The binder covers a surface of a DUF3562 domain-containing protein from Nonomuraea made of two helical stretches and the loop between them. Phenylalanines, leucines, valines and a proline form a hydrophobic patch there, accompanied by arginines and acidic residues.

Target sequence: MAGEASEVFEKQARAQIRAELTSAYGADCTPEQVLEAIDRAWSRFDQVPVREFVPLLAARFAREELRRLMAGPPAPDSA

The binder is a nanobody, and it starts as: ELQLVESGGGLVQAGGSLTVSCAASGSLINLLFMGWSRQAPGKERELVAEIIDVDGANYADTVKGRFTISRDNAKNTLYLQMNSLKPEDTAMYYCAALVENDDDGKFYFYWGQGTQVTVSG

The two are predicted to dock like this:
Amino acid sequence: MAGEASEVFEKQARAQIRAELTSAYGADCTPEQVLEAIDRAWSRFDQVPVREFVPLLAARFAREELRRLMAGPPAPDSA
Amino acid sequence: ELQLVESGGGLVQAGGSLTVSCAASGSLINLLFMGWSRQAPGKERELVAEIIDVDGANYADTVKGRFTISRDNAKNTLYLQMNSLKPEDTAMYYCAALVENDDDGKFYFYWGQGTQVTVSG
């Protein structure tokens, strides 16, 4: 039965993505912000029946959201 | 509204080559992803190849080294060059696209009616 393999695949991919983004952004983002970005990114694919590429795309969007959270106004000059 | 039309399928001998094409038309704003899937009779649909932007292509292990995906952005056309074809590559090949819906921010998956590739031998 292939359904269990698909669920395991997405669960494992999501955990790996959480670890990678926490490592990459953990100095500037809380664990809750990382998790929420991943949850938000994944939820955008609720209507997608083919799941194989969802982790790749969701990781890209979560990373992009975290970068936006970190992007503030340009730092002031050394004034 | 996005429309996808596949073409280029046919009958080819084992070891041969074939290129299939997918023309995308309609609303192409927010087109994120294009790729190829295939489904042989009695089997589950399998992702074959995908391309996202210019960062590169990804392939199923079963086709690595034999298939090449490419995109012509000027014509909004996706190509799959298939070399060293085997009988197990026989399937209906579907072009797929992922498009963000502006109204709800969710992604929707589109595919065409497919083009049949049959590899004899």
């Amino acid at each position: 039965m292939a359904g269990e393999a698909s669920e395991v695949f997405e669960k494992q991919a999501r955990a790996q993505i959480r670890a990678e983004l926490t490592s990459a952004y953990g100095a500037d983002c809380t664990p809750e912000q990382v998790l929420e970005a991943i949850d938000r990114a994944w939820s955008r694919f609720d209507q997608v029946p083919v799941r194989e590429f969802v982790p790749l795309l969701a990781a890209r969007f979560a990373r992009e959201e975290l970068r936006r959270l970190m992007a503030g106004p340009p730092a002031p000059d050394s004034a | 509204e996005l429309q996808l039309v596949e073409s280029g399928g046919g009958l080819v001998q084992a070891g041969g080559s074939l290129t299939v094409s997918c023309a995308a038309s309609g609303s192409l704003i927010n087109l994120l992803f294009m790729g190829w899937s295939r489904q042989a009779p009695g089997k589950e649909r399998e992702l074959v190849a995908e391309i996202i932007d210019v960062d590169g292509a990804n392939y199923a292990d079963t086709v690595k080294g034999r298939f090449t995906i490419s995109r012509d952005n000027a014509k909004n056309t996706l190509y799959l060059q298939m070399n060293s074809l085997k009988p197990e590559d026989t399937a209906m090949y579907y072009c797929a696209a992922l498009v963000e819906n502006d109204d709800d921010g969710k992604f929707y998956f589109y595919w065409g009616q497919g083009t049949q590739v049959t590899v004899s031998g």

Numbering runs sequentially along each chain and follows no antibody scheme. All structures and changes in binding described here are computed, not measured. Each candidate is made from, and compared with, the best design so far, called the reference.

## Candidate 1: I52F and G56E

Both substitutions fall in the binder's CDR2, where Ile52 rests against target Leu56 and Leu57 and Gly56 has no lasting contact. The predicted outcome is essentially no change in affinity, and the starting design remains the reference. The candidate cannot be placed reliably on the target, so its contacts offer no explanation.

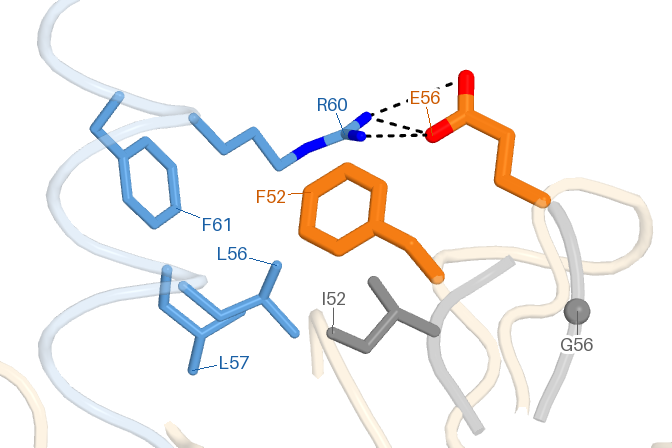
I52F and G56E, with old side chains in gray, new ones in orange, and target Leu56, Leu57, Arg60 and Phe61 in blue. Each close-up shows one of several predicted models, with close polar atoms joined by dashes; the description keeps to bonds found in a majority of the models.

## Candidate 2: E50Y and G56E

G56E is now paired with a substitution of CDR2 Glu50, which only grazes target Phe53 and Leu56. The computed result for engagement of the target is an improvement, and both substitutions enter the reference.

Glu56 forms a salt bridge with target Arg60, while Tyr50 makes the same faint contacts as its predecessor. The new ion pair may help, as may the removal of a charge from beside hydrophobic residues, but the two effects cannot be separated.

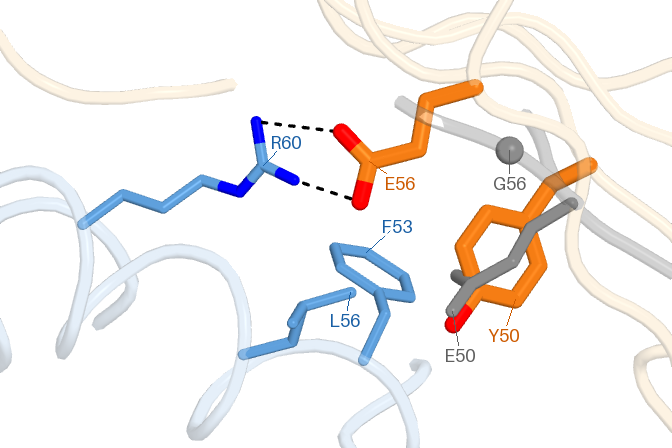
E50Y and G56E with target Phe53, Leu56 and Arg60.

## Candidate 3: K106M

In CDR3, Lys106 lies against target Arg44 and Asp46 and forms a salt bridge with the latter. K106M is predicted to leave affinity about the same and is not kept. Methionine touches both residues without the ion pair, which suggests that a long, flexible chain can serve here even when uncharged.

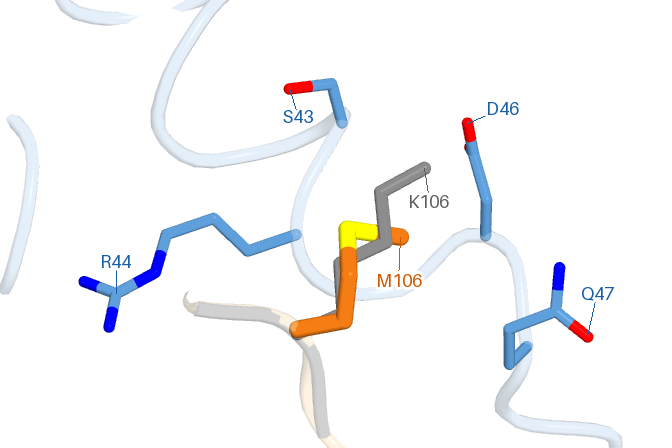
K106M with target Ser43, Arg44, Asp46 and Gln47.

## Candidate 4: I52V

This substitution trims a carbon from CDR2 Ile52, which contacts target Leu56 and Leu57. It is a neutral change for predicted binding, and the reference stands. Val52 retains only the contact with Leu57, so the reach to Leu56 appears dispensable.

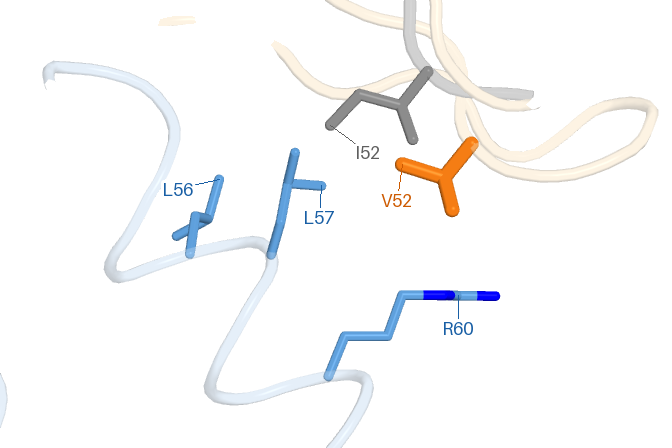
I52V with target Leu56, Leu57 and Arg60.

## Candidate 5: K106Y

An aromatic ring replaces binder Lys106, the neighbor of target Arg44 and charge partner of Asp46. For this variant the expected affinity declines, and lysine stays. No dependable bound arrangement emerges. Since uncharged methionine is tolerated, the ring's width and stiffness are likelier causes than the lost charge.

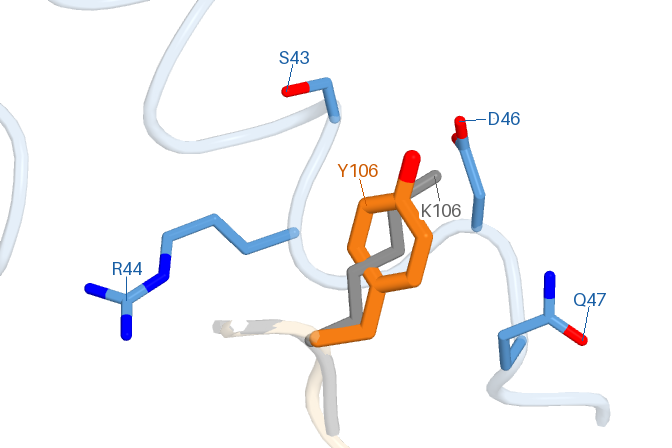
K106Y with target Ser43, Arg44, Asp46 and Gln47.

## Candidate 6: E56W

CDR2 Glu56, which pairs with target Arg60, becomes tryptophan. The predicted outcome is a gain of affinity, making this candidate the reference.

Trp56 settles against target Leu56, and framework Trp111 gains a contact with target Val50. Covering the leucine is plausibly worth more than the salt bridge, since an ion pair on a protein surface must compete with water.

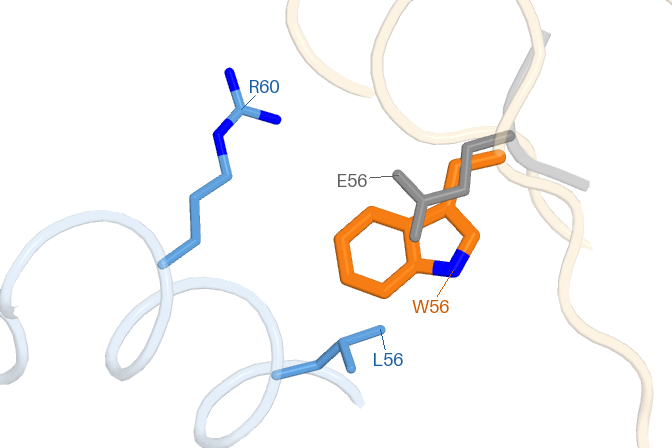
E56W with target Leu56 and Arg60.

## Candidate 7: K106Q

Binder Lys106, still against target Arg44 and paired with Asp46, becomes glutamine. Modelled engagement of the target shows little change, and lysine is retained.

Gln106 leaves Asp46, stays against Arg44 and hydrogen-bonds to the backbone of target Ser43. Elsewhere, binder Leu98 picks up target Phe45, and binder Trp111 shifts from target Val50 to Pro49. As with methionine, a flexible neutral chain seems sufficient.

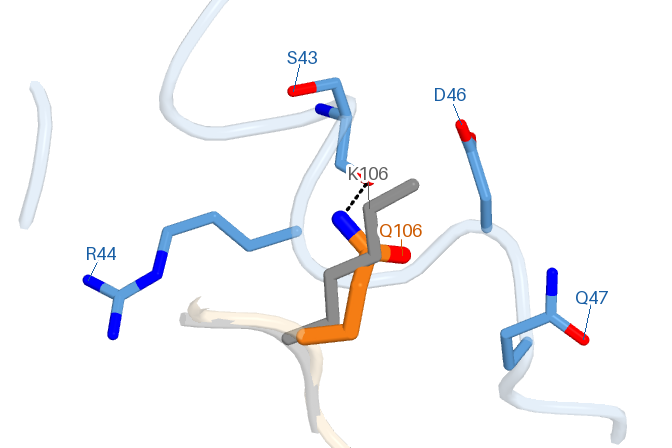
K106Q with target Ser43, Arg44, Asp46 and Gln47.

## Candidate 8: Y50E and W56D

Two CDR2 aromatics become acids. In the reference, Tyr50 now sits against target Phe53 and Leu56, and Trp56 covers that same leucine. The pair of substitutions compromises predicted affinity and is discarded.

Glu50 only brushes the residues that tyrosine covered, and Asp56 scarcely reaches target Arg60, forming no salt bridge. Lost hydrophobic packing is the probable cost, though each position's share is unknown.

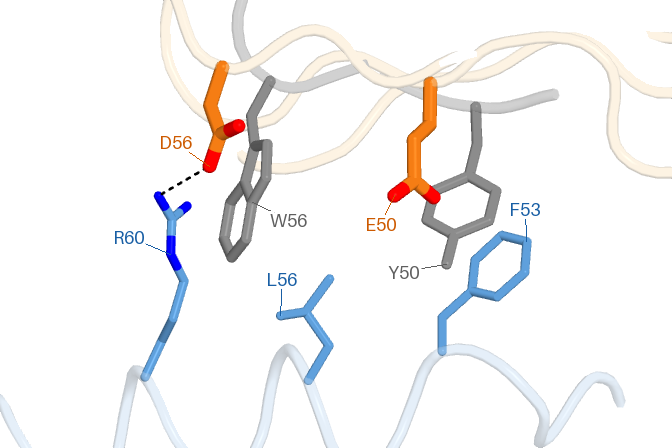
Y50E and W56D with target Phe53, Leu56 and Arg60.

## Candidate 9: N58W and Y108M

Asn58 in CDR2 lightly touches target Leu56, and Tyr108 in CDR3 leans on target Gln47. Replacing both amounts to a downgrade in computed binding, so neither substitution is kept.

Trp58 finds no stable partner, and Met108 hardly meets Gln47. Binder Tyr50 loses its packing with target Phe53, as does binder Lys106 with target Asp46. New contacts from binder Leu98 to target Phe45 and from Lys106 to the backbone of target Ser43 apparently fail to compensate. Either substitution could be responsible.

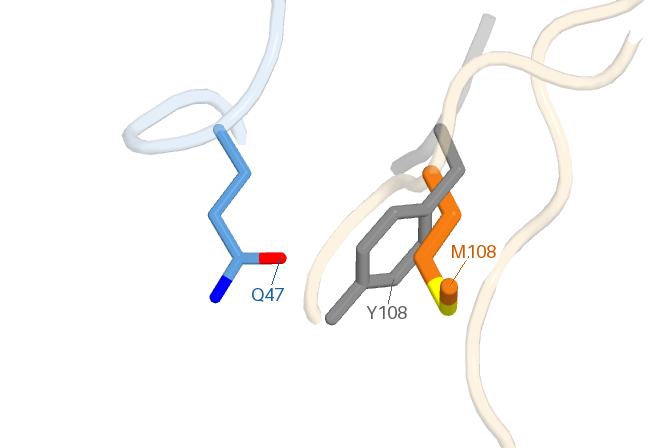
Y108M with target Gln47.

## Candidate 10: D103R

This substitution reverses the charge of CDR3 Asp103, which has no consistent contact with the target. Predicted affinity holds steady, and the reference is unchanged. Arg103 is equally unengaged, which probably explains why the sign of the charge matters little.

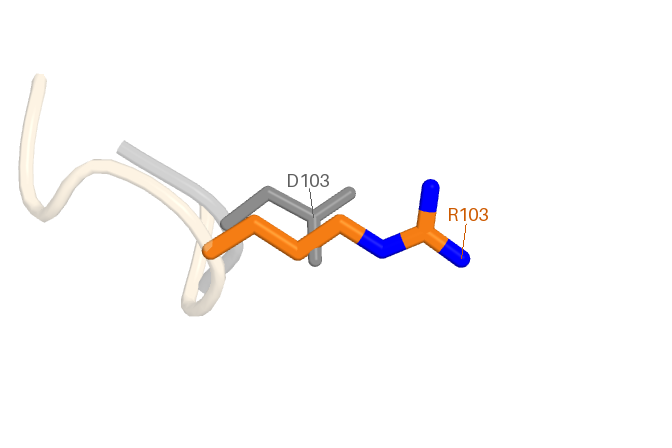
D103R, with no target residue near enough to be drawn.

## Candidate 11: G105Q

CDR3 Gly105, which hydrogen-bonds through its backbone to target Arg44, becomes glutamine. The predicted outcome is no appreciable change in affinity, and glycine stays. Gln105 makes the same backbone bond, and its side chain seems to add nothing.

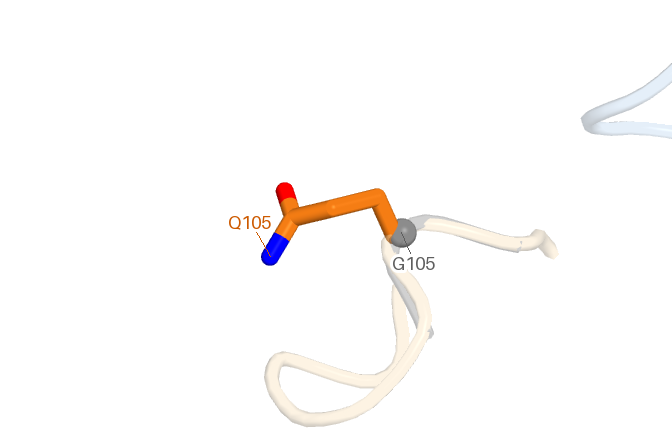
G105Q, with no target residue close enough to appear.

## Candidate 12: L98A and F109L

Two hydrophobic CDR3 residues shrink: Leu98, which contacts target Phe53, and Phe109, which spans target Val48, Val50 and Phe53. The result for modelled engagement is a loss, and both original residues remain.

Ala98 has no stable contact, Leu109 rests only on target Pro49, and binder Lys106 loses its packing against target Asp46. The smaller side chains likely leave the hydrophobic patch poorly covered, although neither is tested alone.

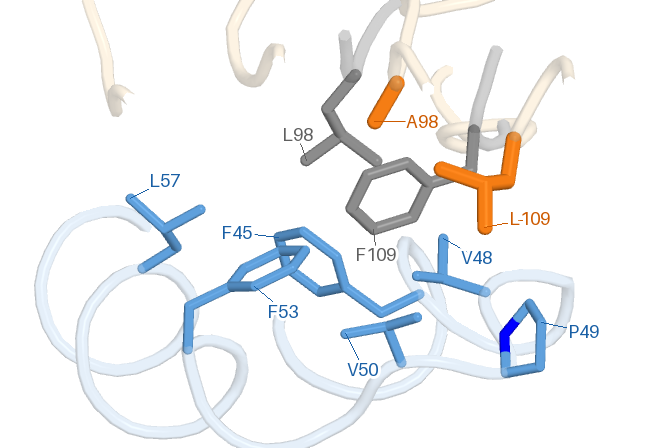
L98A and F109L with target Phe45, Val48, Pro49, Val50, Phe53 and Leu57.

## Candidate 13: D53G

CDR2 Asp53 forms a salt bridge with target Arg60, and this substitution removes its side chain. D53G spares predicted affinity but is not carried forward. Gly53 has no persistent contact, so the bridge may contribute little, or the freer backbone may offset its loss.

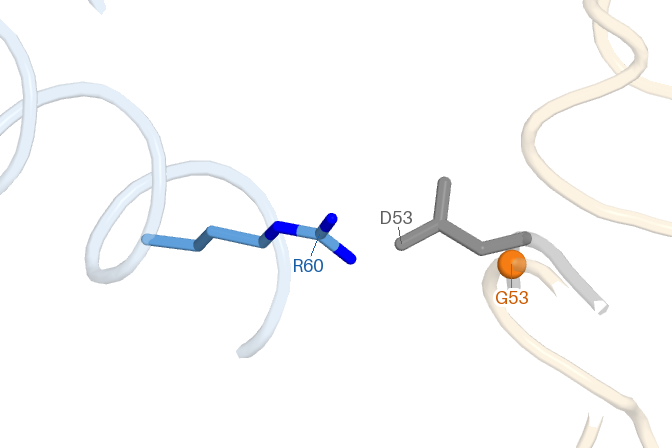
D53G with target Arg60.

## Candidate 14: I52W and E100Y

Large aromatics replace CDR2 Ile52, which touches target Leu56 and Leu57, and CDR3 Glu100, which forms a salt bridge with target Arg44. Together they are a severe downgrade to predicted binding, and the reference stands.

The candidate has no trustworthy placement from which to read contacts. Tryptophan may crowd the leucines, the lost pairing with Arg44 may be costly, or both.

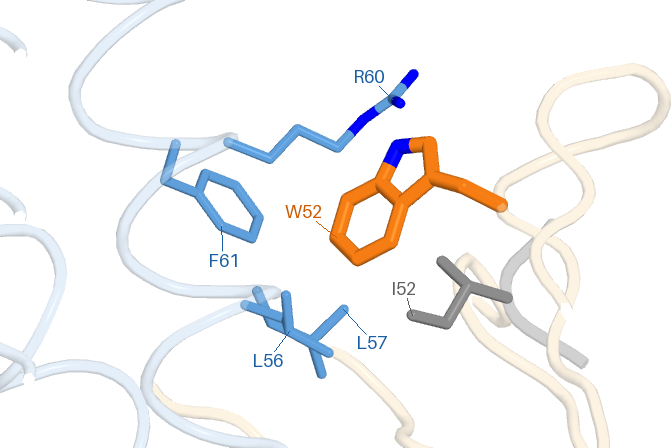
I52W with target Leu56, Leu57, Arg60 and Phe61.

## Candidate 15: G105Y

Binder Gly105, with its backbone bond to target Arg44, now becomes tyrosine. For this variant the computed affinity stays about level, and glycine is retained. The bond survives as it does with glutamine, suggesting that this position acts through its main chain and has room to spare.

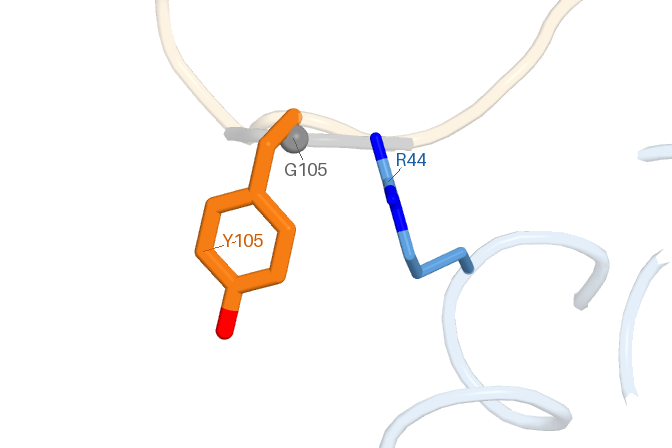
G105Y with target Arg44.

## Candidate 16: F107Y

CDR3 Phe107 nestles among target Arg44, Phe45 and Phe61, and its backbone hydrogen-bonds to that of Arg44. The substitution adds a hydroxyl to the ring. The predicted outcome is a loss of affinity, so phenylalanine stays.

Tyr107 preserves every one of these contacts, so they do not explain the loss. One possibility is that the hydroxyl sheds water among nonpolar rings without finding a new partner.

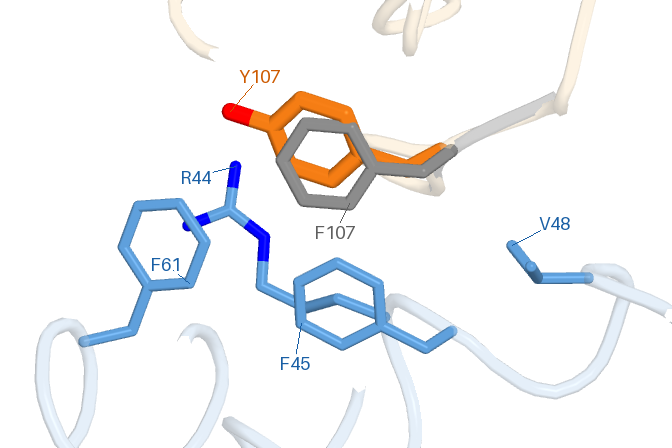
F107Y with target Arg44, Phe45, Val48 and Phe61.

## Candidate 17: F33W

In CDR1, Phe33 meets target Phe53, and the substitution enlarges its ring system. The result for predicted engagement is an improvement, and the candidate becomes the reference. Trp33 keeps the contact with Phe53 and extends to target Leu57, probably burying more of the hydrophobic patch.

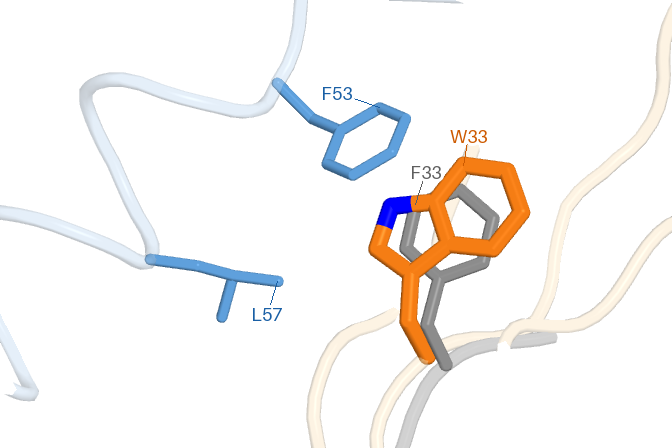
F33W with target Phe53 and Leu57.

## The resulting interface

The best design overall is candidate 17, which carries F33W, E50Y and G56W, the last reached by way of glutamate. Its predicted binding is far better than that of the starting design, although confidence in the modelled interface is only moderate.

Final sequence: ELQLVESGGGLVQAGGSLTVSCAASGSLINLLWMGWSRQAPGKERELVAYIIDVDWANYADTVKGRFTISRDNAKNTLYLQMNSLKPEDTAMYYCAALVENDDDGKFYFYWGQGTQVTVSG

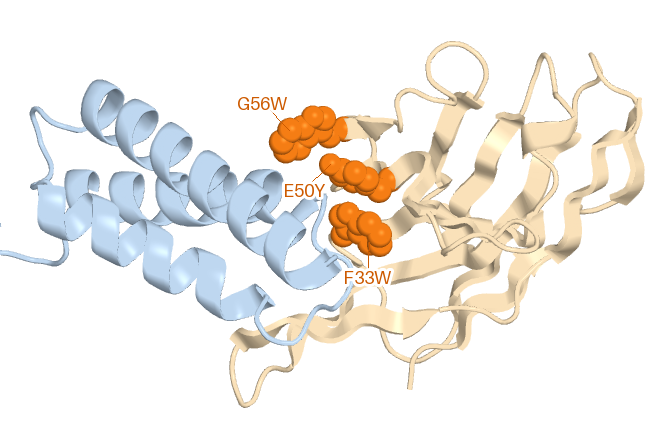
The final complex, with the target in pale blue, the binder in pale orange and side chains that differ from the start as orange spheres.

The predictions favor a binder that covers target Phe53, Leu56 and Leu57 with aromatic side chains. Tryptophans at binder positions 33 and 56 each improve predicted binding as single substitutions, while the support for Tyr50 comes from paired changes. At binder position 52, a modest aliphatic residue, isoleucine or valine, suffices.

In CDR3, they favor phenylalanine over tyrosine at position 107, against target Phe45 and Phe61, and the full bulk of the Leu98 and Phe109 pair over the target's loop and Phe53. Binder position 106 suits a flexible chain, charged or neutral, and positions 103 and 105 tolerate the replacements tried. The salt bridges from binder Asp53 and Lys106 appear individually dispensable, whereas that from Glu100 is never tested alone.

The changes to avoid in the binder, by the same predictions, are tyrosine at 106 or 107, acids at both 50 and 56, smaller residues at both 98 and 109, N58W with Y108M, and above all I52W with E100Y.